Target, a putative archaeal pterin-4-alpha-carbinolamine dehydratase: MVSELTKMKCKPCEGGVPPLKGEDLQKNLEQVEGWEIIEEHHLVKEWKFPDFKTALEFVNNIGEIAEEQGHHPNIDFTWGKVKISFWTHSIGGLSVNDFIMAAKIDDLEI

Starting antibody Fv: VH: EVQLLESGGGLVQPGGSLRLSCAASGFTFSDYAMAWVRQAPGKGLEWVSRIKDDGSRTHYADSVKGRFTISRDNSKNTLYLQMNSLRAEDTAVYYCAGSPGTTSSSGYYEFGVGLIHWGQGTLVTVSS VL: DIQMTQSPSSLSASVGDRVTITCRASQSIRYNVAWYQQKPGKAPKLLIYKASNLHTGVPSRFSGSGSGTEFSLTISGLQPDDFATYYCQQDFLARITFGQGTKVEIK

Predicted starting complex, target first:
Amino acid sequence: MVSELTKMKCKPCEGGVPPLKGEDLQKNLEQVEGWEIIEEHHLVKEWKFPDFKTALEFVNNIGEIAEEQGHHPNIDFTWGKVKISFWTHSIGGLSVNDFIMAAKIDDLEI
Amino acid sequence: EVQLLESGGGLVQPGGSLRLSCAASGFTFSDYAMAWVRQAPGKGLEWVSRIKDDGSRTHYADSVKGRFTISRDNSKNTLYLQMNSLRAEDTAVYYCAGSPGTTSSSGYYEFGVGLIHWGQGTLVTVSS
Amino acid sequence: DIQMTQSPSSLSASVGDRVTITCRASQSIRYNVAWYQQKPGKAPKLLIYKASNLHTGVPSRFSGSGSGTEFSLTISGLQPDDFATYYCQQDFLARITFGQGTKVEIK
Repeated sequence: MVSELTKMKCKPCEGGVPPLKGEDLQKNLEQVEGWEIIEEHHLVKEWKFPDFKTALEFVNNIGEIAEEQGHHPNIDFTWGKVKISFWTHSIGGLSVNDFIMAAKIDDLEI
Repeated sequence: EVQLLESGGGLVQPGGSLRLSCAASGFTFSDYAMAWVRQAPGKGLEWVSRIKDDGSRTHYADSVKGRFTISRDNSKNTLYLQMNSLRAEDTAVYYCAGSPGTTSSSGYYEFGVGLIHWGQGTLVTVSS
Repeated sequence: DIQMTQSPSSLSASVGDRVTITCRASQSIRYNVAWYQQKPGKAPKLLIYKASNLHTGVPSRFSGSGSGTEFSLTISGLQPDDFATYYCQQDFLARITFGQGTKVEIK
């Protein structure tokens, strides 16, 4: 029934639900661009910018999406670079929420 | 003097094709993200498509996705819109517009800058 | 997509009036709003970007404000040249959207 991640909303993820693995990870990964799955545990993507101000603006826009959805990344950024990581802490791995956020962040890109 | 000049509009039957061009001058075209914005007679502005300054990323409104293709040739300072499978509801004036960008490796631009350069538009009429 | 809802759809005003046009986004877009003026048969012109910054050459009687989901364009001391249609636009997402427009007519 799920067809497009950008149109979905993040929902609270109950503990005890198993993380996504294998084929389910690949099906969701196909709906996002440039994200990497690390050890079937988290999603990562990195961006370069011409300066700190532009990187900060991007971080703030990600923050706006994260607050709207109630699902938050790890953010690592410095002058001209932003690295975003997602996983669902309550299950110790990846949920559909992580991919929903990745897809919505991709919509910030021109 | 900044100029964007659209051409290639005209009358076409439903199902037909047209190719729009937008010739740019007076600014560094390759530093700008470009967009097509259309306006049906008596209606408001509707965004159609946008393309990154280096051409590596494109976006489309749902109403045109799969039928329209945006492209650019930075060596000729020209933006294009290939329109296939045209429908009556595609009838509009088509504007070329540009926004300066701060390009990231992923094509991120500084938000809230707006479309600062506009052409005067070219009319596309799709009528049976 | 992010919907931009403008109000009013039209208004009548006299030279010298203060008019305010509002725009509401369907989700928070921080300050990623631009305002445009369009006259019949002409291309739109950028007035305001990032909610409150005047574009080069725009008269100071135009001002913008707002953040999050609520934004406004104000014209203080309306002039004959200001009778036009005004559009808000978000570019928070790459898939930009416009409000439906507000026509400002002479009373």

The site spans the target's helical stretches E57 to E68 and K104 to L108, the tail residues E109 and I110, and nearby loop and strand positions. It mixes acidic side chains with hydrophobic ones. HC and LC mark the binder's heavy and light chains, each numbered sequentially; residues without a chain label belong to the target.

All structures here are computed, and every binding outcome is a prediction drawn from them, not a measurement. Each variant is compared with the template, the best design so far.

## LC F92R

LC F92, in CDR-L3, rests against N61, E64, I65 and L108. Is binding predicted to be impaired by LC F92R?

Result: Yes, severely, and the template stays. The variant cannot be placed reliably on the target, so its contacts are unknown. A charged arginine is probably a poor substitute for a ring covering I65 and L108, even with E64 nearby.

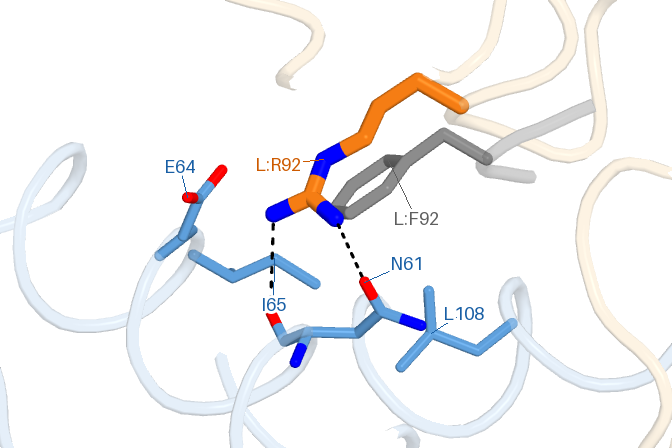
LC F92R beside N61, E64, I65 and L108, with the old side chain gray, the new one orange and target residues blue. Throughout, dashed lines are the polar contacts of just the one model drawn; the description keeps to bonds found in a majority of the models.

## HC E110R and LC L93F

HC E110, in CDR-H3, has no lasting target contact, while LC L93, in CDR-L3, touches D107. Could you tell me whether HC E110R with LC L93F improves affinity?

Result: Yes, predicted affinity improves, and both mutations enter the template. HC R110 hydrogen-bonds to the L108 backbone and touches I110, while LC F93 reaches I65 and L108 as well as D107. Wider hydrophobic coverage and one less acid facing an acidic site could both help, but their shares cannot be separated.

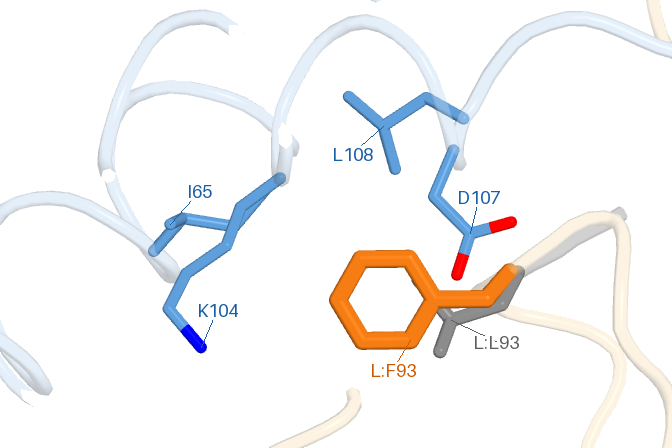
LC L93F with I65, K104, D107 and L108.

## HC G107T

HC G107, in CDR-H3, grazes E109. Is the HC G107T variant a stronger binder?

Result: No, it is predicted to bind about as well, so the template is unchanged. The threonine finds no consistent partner and seems to add little.

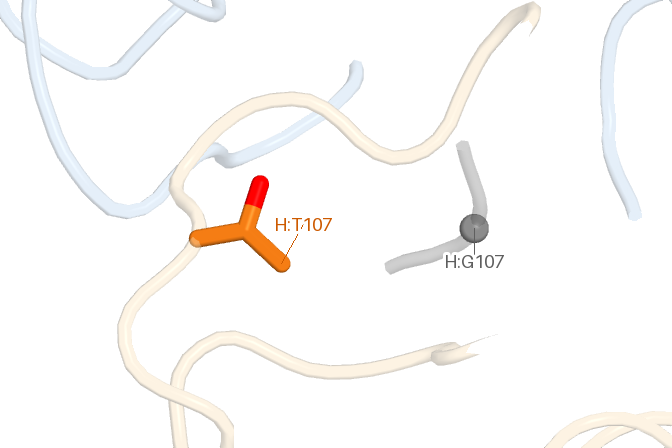
HC G107T, with the old binder overlaid on the new pose and no target residue near enough to draw.

## LC S28R and LC R95K

LC S28, in CDR-L1, hydrogen-bonds to E64, and LC R95, in CDR-L3, lies against D107. Do LC S28R and LC R95K make the binder stick better?

Result: No, modelled binding stays roughly where it was, and neither is kept. LC R28 forms a salt bridge with E64, and LC K95 forms one with E4. These may merely replace the earlier contacts, since exposed charge pairs often gain little over contact with water.

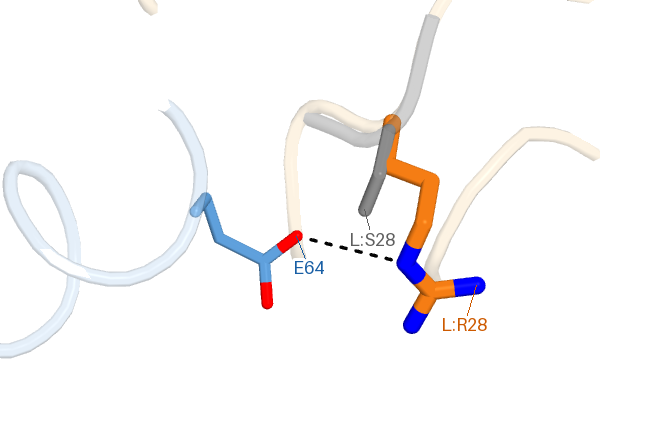
LC S28R with E64.

## HC Y108E and LC F93L

HC Y108, in CDR-H3, leans on F49 and E109, and LC F93 covers I65, D107 and L108. Is binding impaired by HC Y108E with LC F93L?

Result: Yes, it is predicted to be impaired, and both are dropped. HC E108 only brushes P50, while LC L93 loses I65 and hardly reaches D107 and L108. The binder shifts, bringing HC R57 and HC H59 to D107. Losing either ring, or adding an acid, could be responsible.

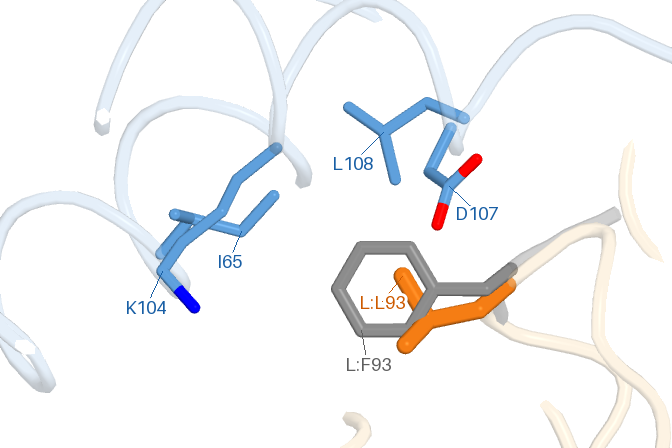
LC F93L with I65, K104, D107 and L108.

## LC N32Y

LC N32, in CDR-L1, makes only glancing contact with N61. Would LC N32Y improve affinity for the target?

Result: Yes, computed affinity improves, and the mutation joins the template. LC Y32 lies against N61 and hydrogen-bonds to both E57 and N61. Tyrosine probably spans a gap that asparagine could not, bringing its hydroxyl to the polar helix face. Elsewhere, LC R95 gains a backbone hydrogen bond to D107, and HC R110 leaves I110.

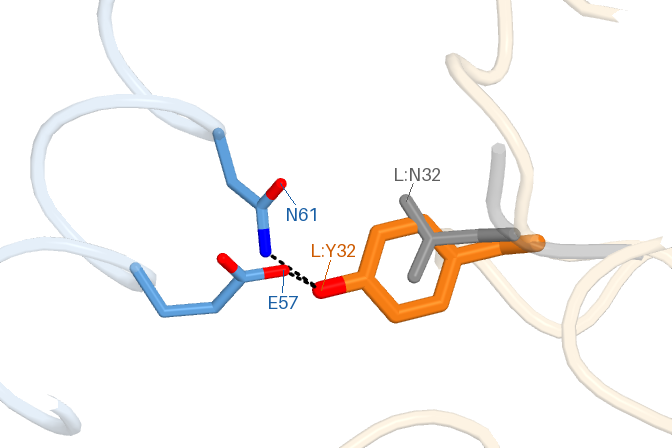
LC N32Y with E57 and N61.

## HC S105R

HC S105, in CDR-H3, has no regular partner on the target. Is the HC S105R variant a stronger binder?

Result: No, it is expected to bind about as well and is not retained. The arginine also goes unpaired, and the LC R95 bond to D107 disappears. Positive charge alone seems insufficient here.

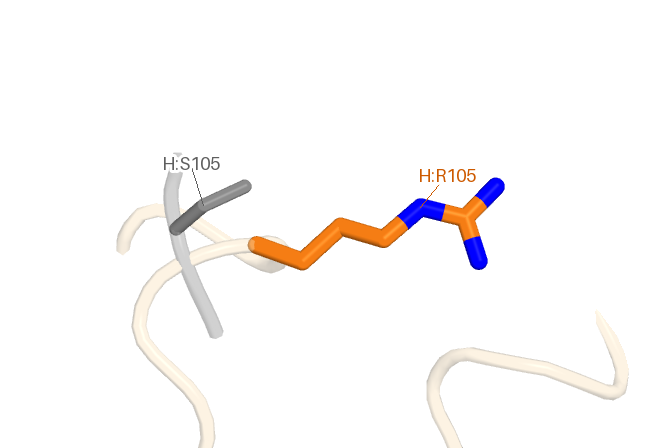
HC S105R, with no target residue close enough to show.

## HC T58M

HC T58, in CDR-H2, does not consistently meet the target. Does HC T58M make the binder stick better?

Result: No, predicted binding stays roughly level, and the template stands. Methionine forms no stable contact either, suggesting a peripheral position. HC Y109 leaves P50 and T54 without evident cost.

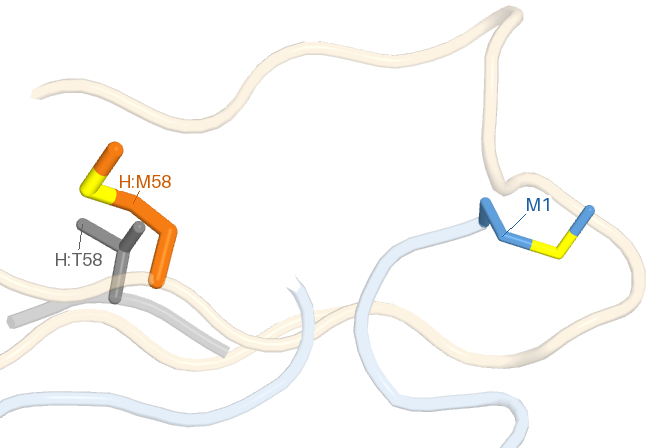
HC T58M with M1.

## HC Y108D and LC R30F

In the current template, HC Y108 has no persistent contact. LC R30, in CDR-L1, forms a salt bridge with E57, hydrogen-bonds to N61 and touches E64. Is binding impaired by HC Y108D with LC R30F?

Result: Yes, modelled binding is impaired, so neither is adopted. HC D108 has no partner, and LC F30 rests on N60 and E64 without the polar bonds. HC H59 also loses its bond to the E109 backbone. A phenyl ring likely suits this polar patch poorly, though the added acid may share the blame.

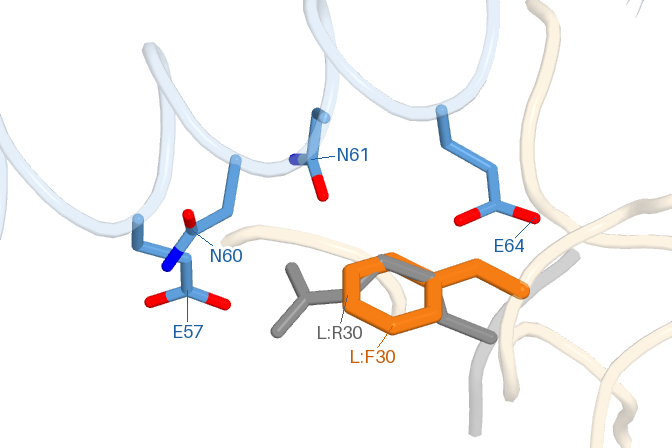
LC R30F with E57, N60, N61 and E64.

## HC F111N and LC F93P

HC F111, in CDR-H3, now sits against T54, E57 and F58, and LC F93 against I65, D107 and L108. Could you tell me whether HC F111N with LC F93P improves affinity?

Result: No, predicted affinity drops, and the template is kept. HC N111 just skims N61, L108 and I110, while LC P93 keeps D107 and L108 but loses I65. The binder moves, with HC R57 and HC H59 trading bonds to E109 for D107. Reduced hydrophobic coverage is a plausible cause, as is proline's constraint on the loop.

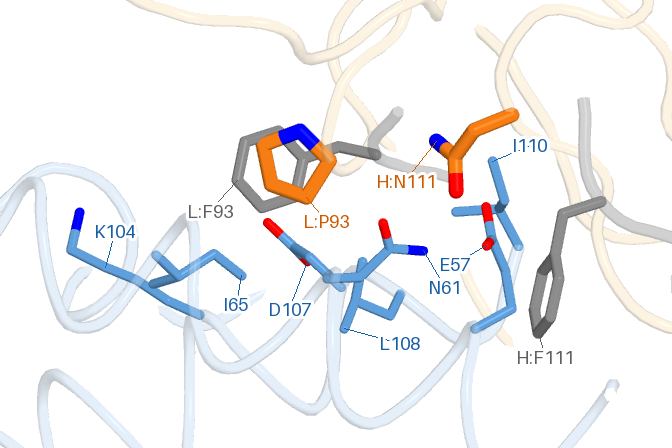
LC F93P and HC F111N with E57, N61, I65, K104, D107, L108 and I110.

## HC R50W and LC F93N

HC R50, in CDR-H2, touches I110, and LC F93 bridges I65, D107 and L108. Is the variant with HC R50W and LC F93N a stronger binder?

Result: No, it is computed to bind about as well, and neither mutation carries forward. HC W50 still meets I110, while LC N93 holds D107 and L108 without I65. New contacts from HC A33 to I110, HC T102 to P50 and HC S104 to F49 may offset the losses. The ring at LC 93 is apparently dispensable in this combination.

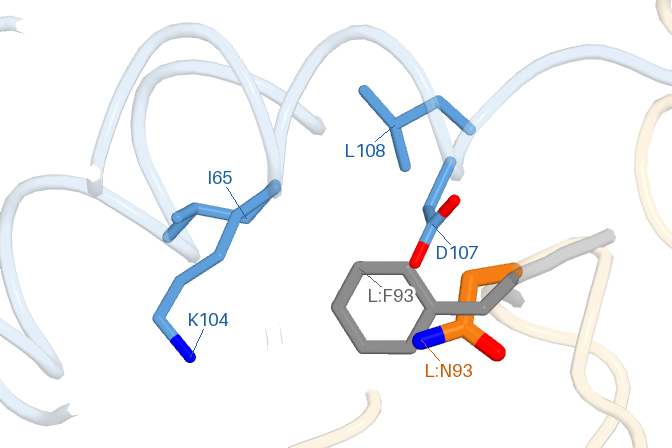
LC F93N with I65, K104, D107 and L108.

## HC T58Y and LC F93R

HC T58 has no firm contact, whereas LC F93 lies over I65, D107 and L108. Do HC T58Y and LC F93R make the binder stick better?

Result: No, they make predicted binding worse and are discarded. HC Y58 remains unengaged. LC R93 gains a salt bridge with D107, but leaves I65 and L108 and comes close to the positive K104. That repulsion may contribute, along with lost bonds from HC R57 and HC H59 to E109, though neither mutation is tested alone.

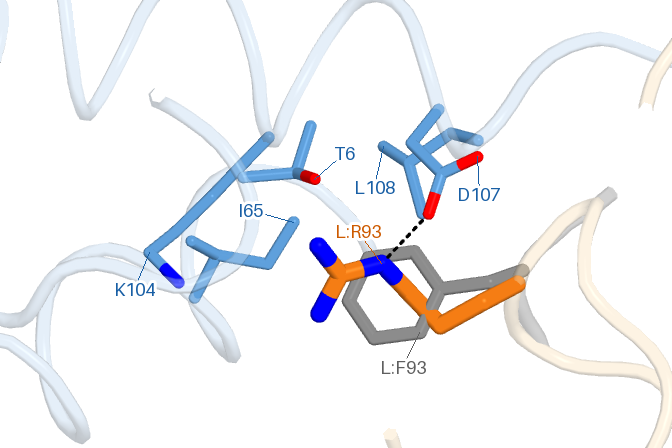
LC F93R with T6, I65, K104, D107 and L108.

## HC K52L and LC Y32H

HC K52, in CDR-H2, contacts I110, and LC Y32 hydrogen-bonds to E57 and N61. Is binding impaired by HC K52L with LC Y32H?

Result: Yes, the predicted loss is large, and the template stays. HC L52 scarcely reaches I110, and LC H32 bonds only to N61, probably being too short for E57. LC R95 also loses its bond to D107 and approaches the like-charged K7. Either mutation could drive the decline.

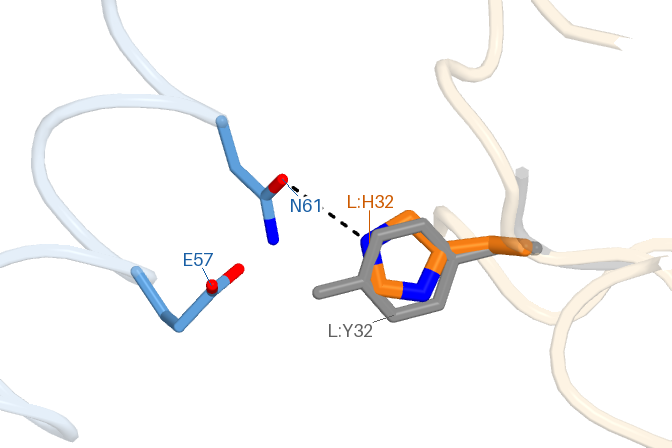
LC Y32H with E57 and N61.

## HC R50N

HC R50 rests against I110. Would HC R50N improve affinity for the target?

Result: Yes, predicted affinity improves, and this becomes the template. HC N50 makes only faint contact with I110, while HC R57 exchanges its salt bridge with E109 for a hydrogen bond to that residue's backbone. A smaller side chain may give the target's tail room to settle, but the contacts do not clearly explain the gain.

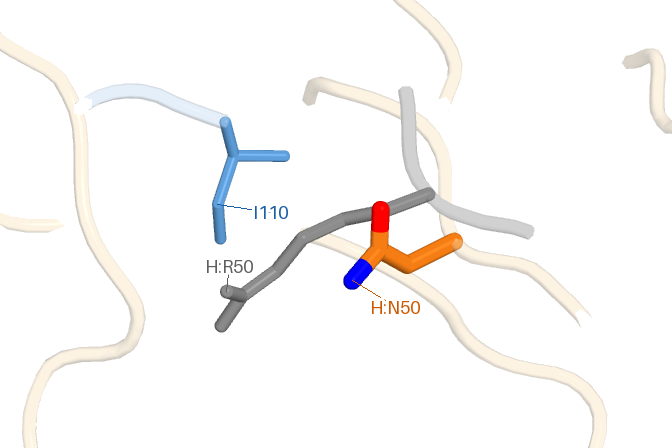
HC R50N with I110.

## HC G107R

HC G107 lies at the edge of contact with E109. Is the HC G107R variant a stronger binder?

Result: No, it is modelled to bind about as well and is left out. The arginine brushes W47, K48 and E109 without forming a salt bridge. As with threonine, the position seems tolerant but offers little grip.

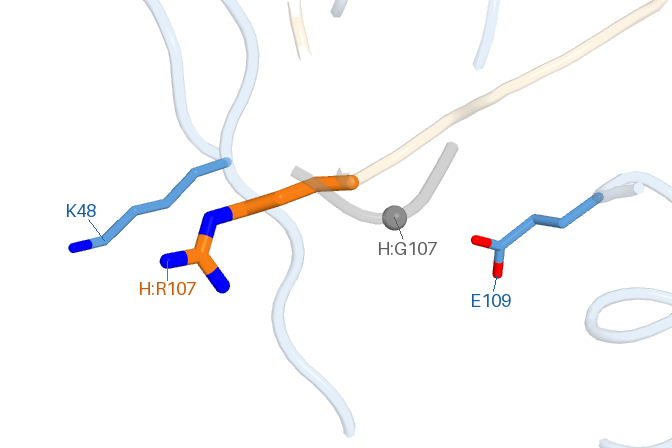
HC G107R with K48 and E109.

## HC R110K

HC R110 hydrogen-bonds to the L108 backbone. Does HC R110K make the binder stick better?

Result: No, expected binding stays roughly where it was, and arginine remains. Lysine only grazes L108 and I110. The hydrogen bond therefore seems nonessential, at least when positive charge is preserved.

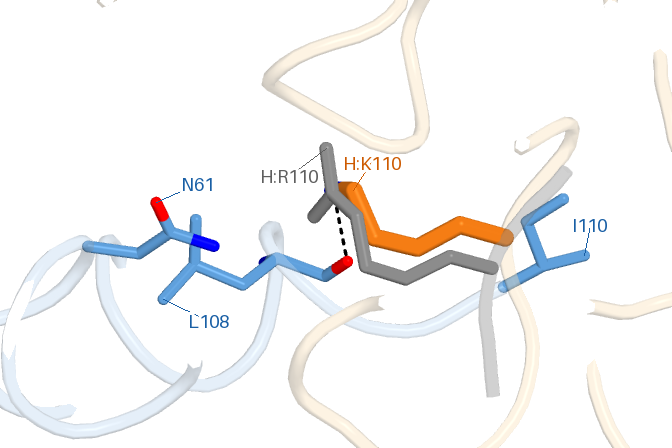
HC R110K with N61, L108 and I110.

## The final design

The best design combines HC R50N, HC E110R, LC N32Y and LC L93F. It is predicted to bind far better than the starting antibody, with a confidently modelled interface.

Final sequence: VH: EVQLLESGGGLVQPGGSLRLSCAASGFTFSDYAMAWVRQAPGKGLEWVSNIKDDGSRTHYADSVKGRFTISRDNSKNTLYLQMNSLRAEDTAVYYCAGSPGTTSSSGYYRFGVGLIHWGQGTLVTVSS VL: DIQMTQSPSSLSASVGDRVTITCRASQSIRYYVAWYQQKPGKAPKLLIYKASNLHTGVPSRFSGSGSGTEFSLTISGLQPDDFATYYCQQDFFARITFGQGTKVEIK

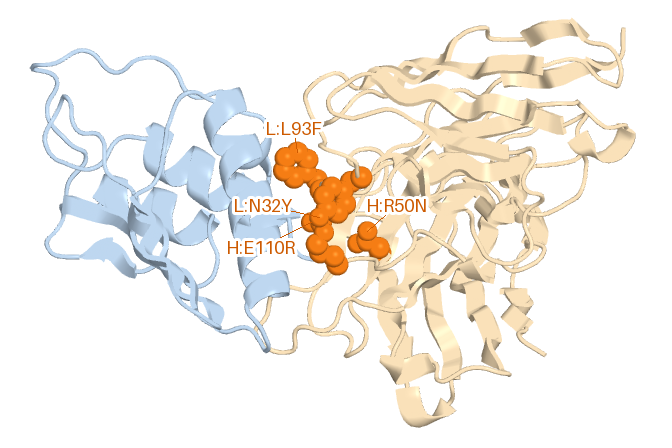
The final complex, with the target pale blue, the binder pale orange and side chains that differ from the start as orange spheres.

## What does this target want from a binder?

The predictions favor aromatic cover over I65 and L108, supplied by LC F92 and LC F93, with the clearest evidence at LC 92. The neighboring polar face of E57, N61 and E64 suits long hydrogen-bond donors, notably LC R30 and LC Y32.

The target's tail is held largely through its backbone, by HC R57, HC H59, HC Y108, HC Y109, HC R110 and LC A94. In the final model, HC Y108 also covers F49 and F58, and HC F111 meets I110. Asparagine is preferred to arginine at HC 50, and either arginine or lysine serves at HC 110.

The predictions argue against arginine at LC 92. More tentatively, because these mutations come in pairs, they disfavor arginine at LC 93, acids at HC 108, loss of the HC F111 ring, loss of polar reach at LC 30 or LC 32, and leucine at HC 52. Added bulk or charge at HC 58, HC 105 and HC 107 brings no predicted benefit.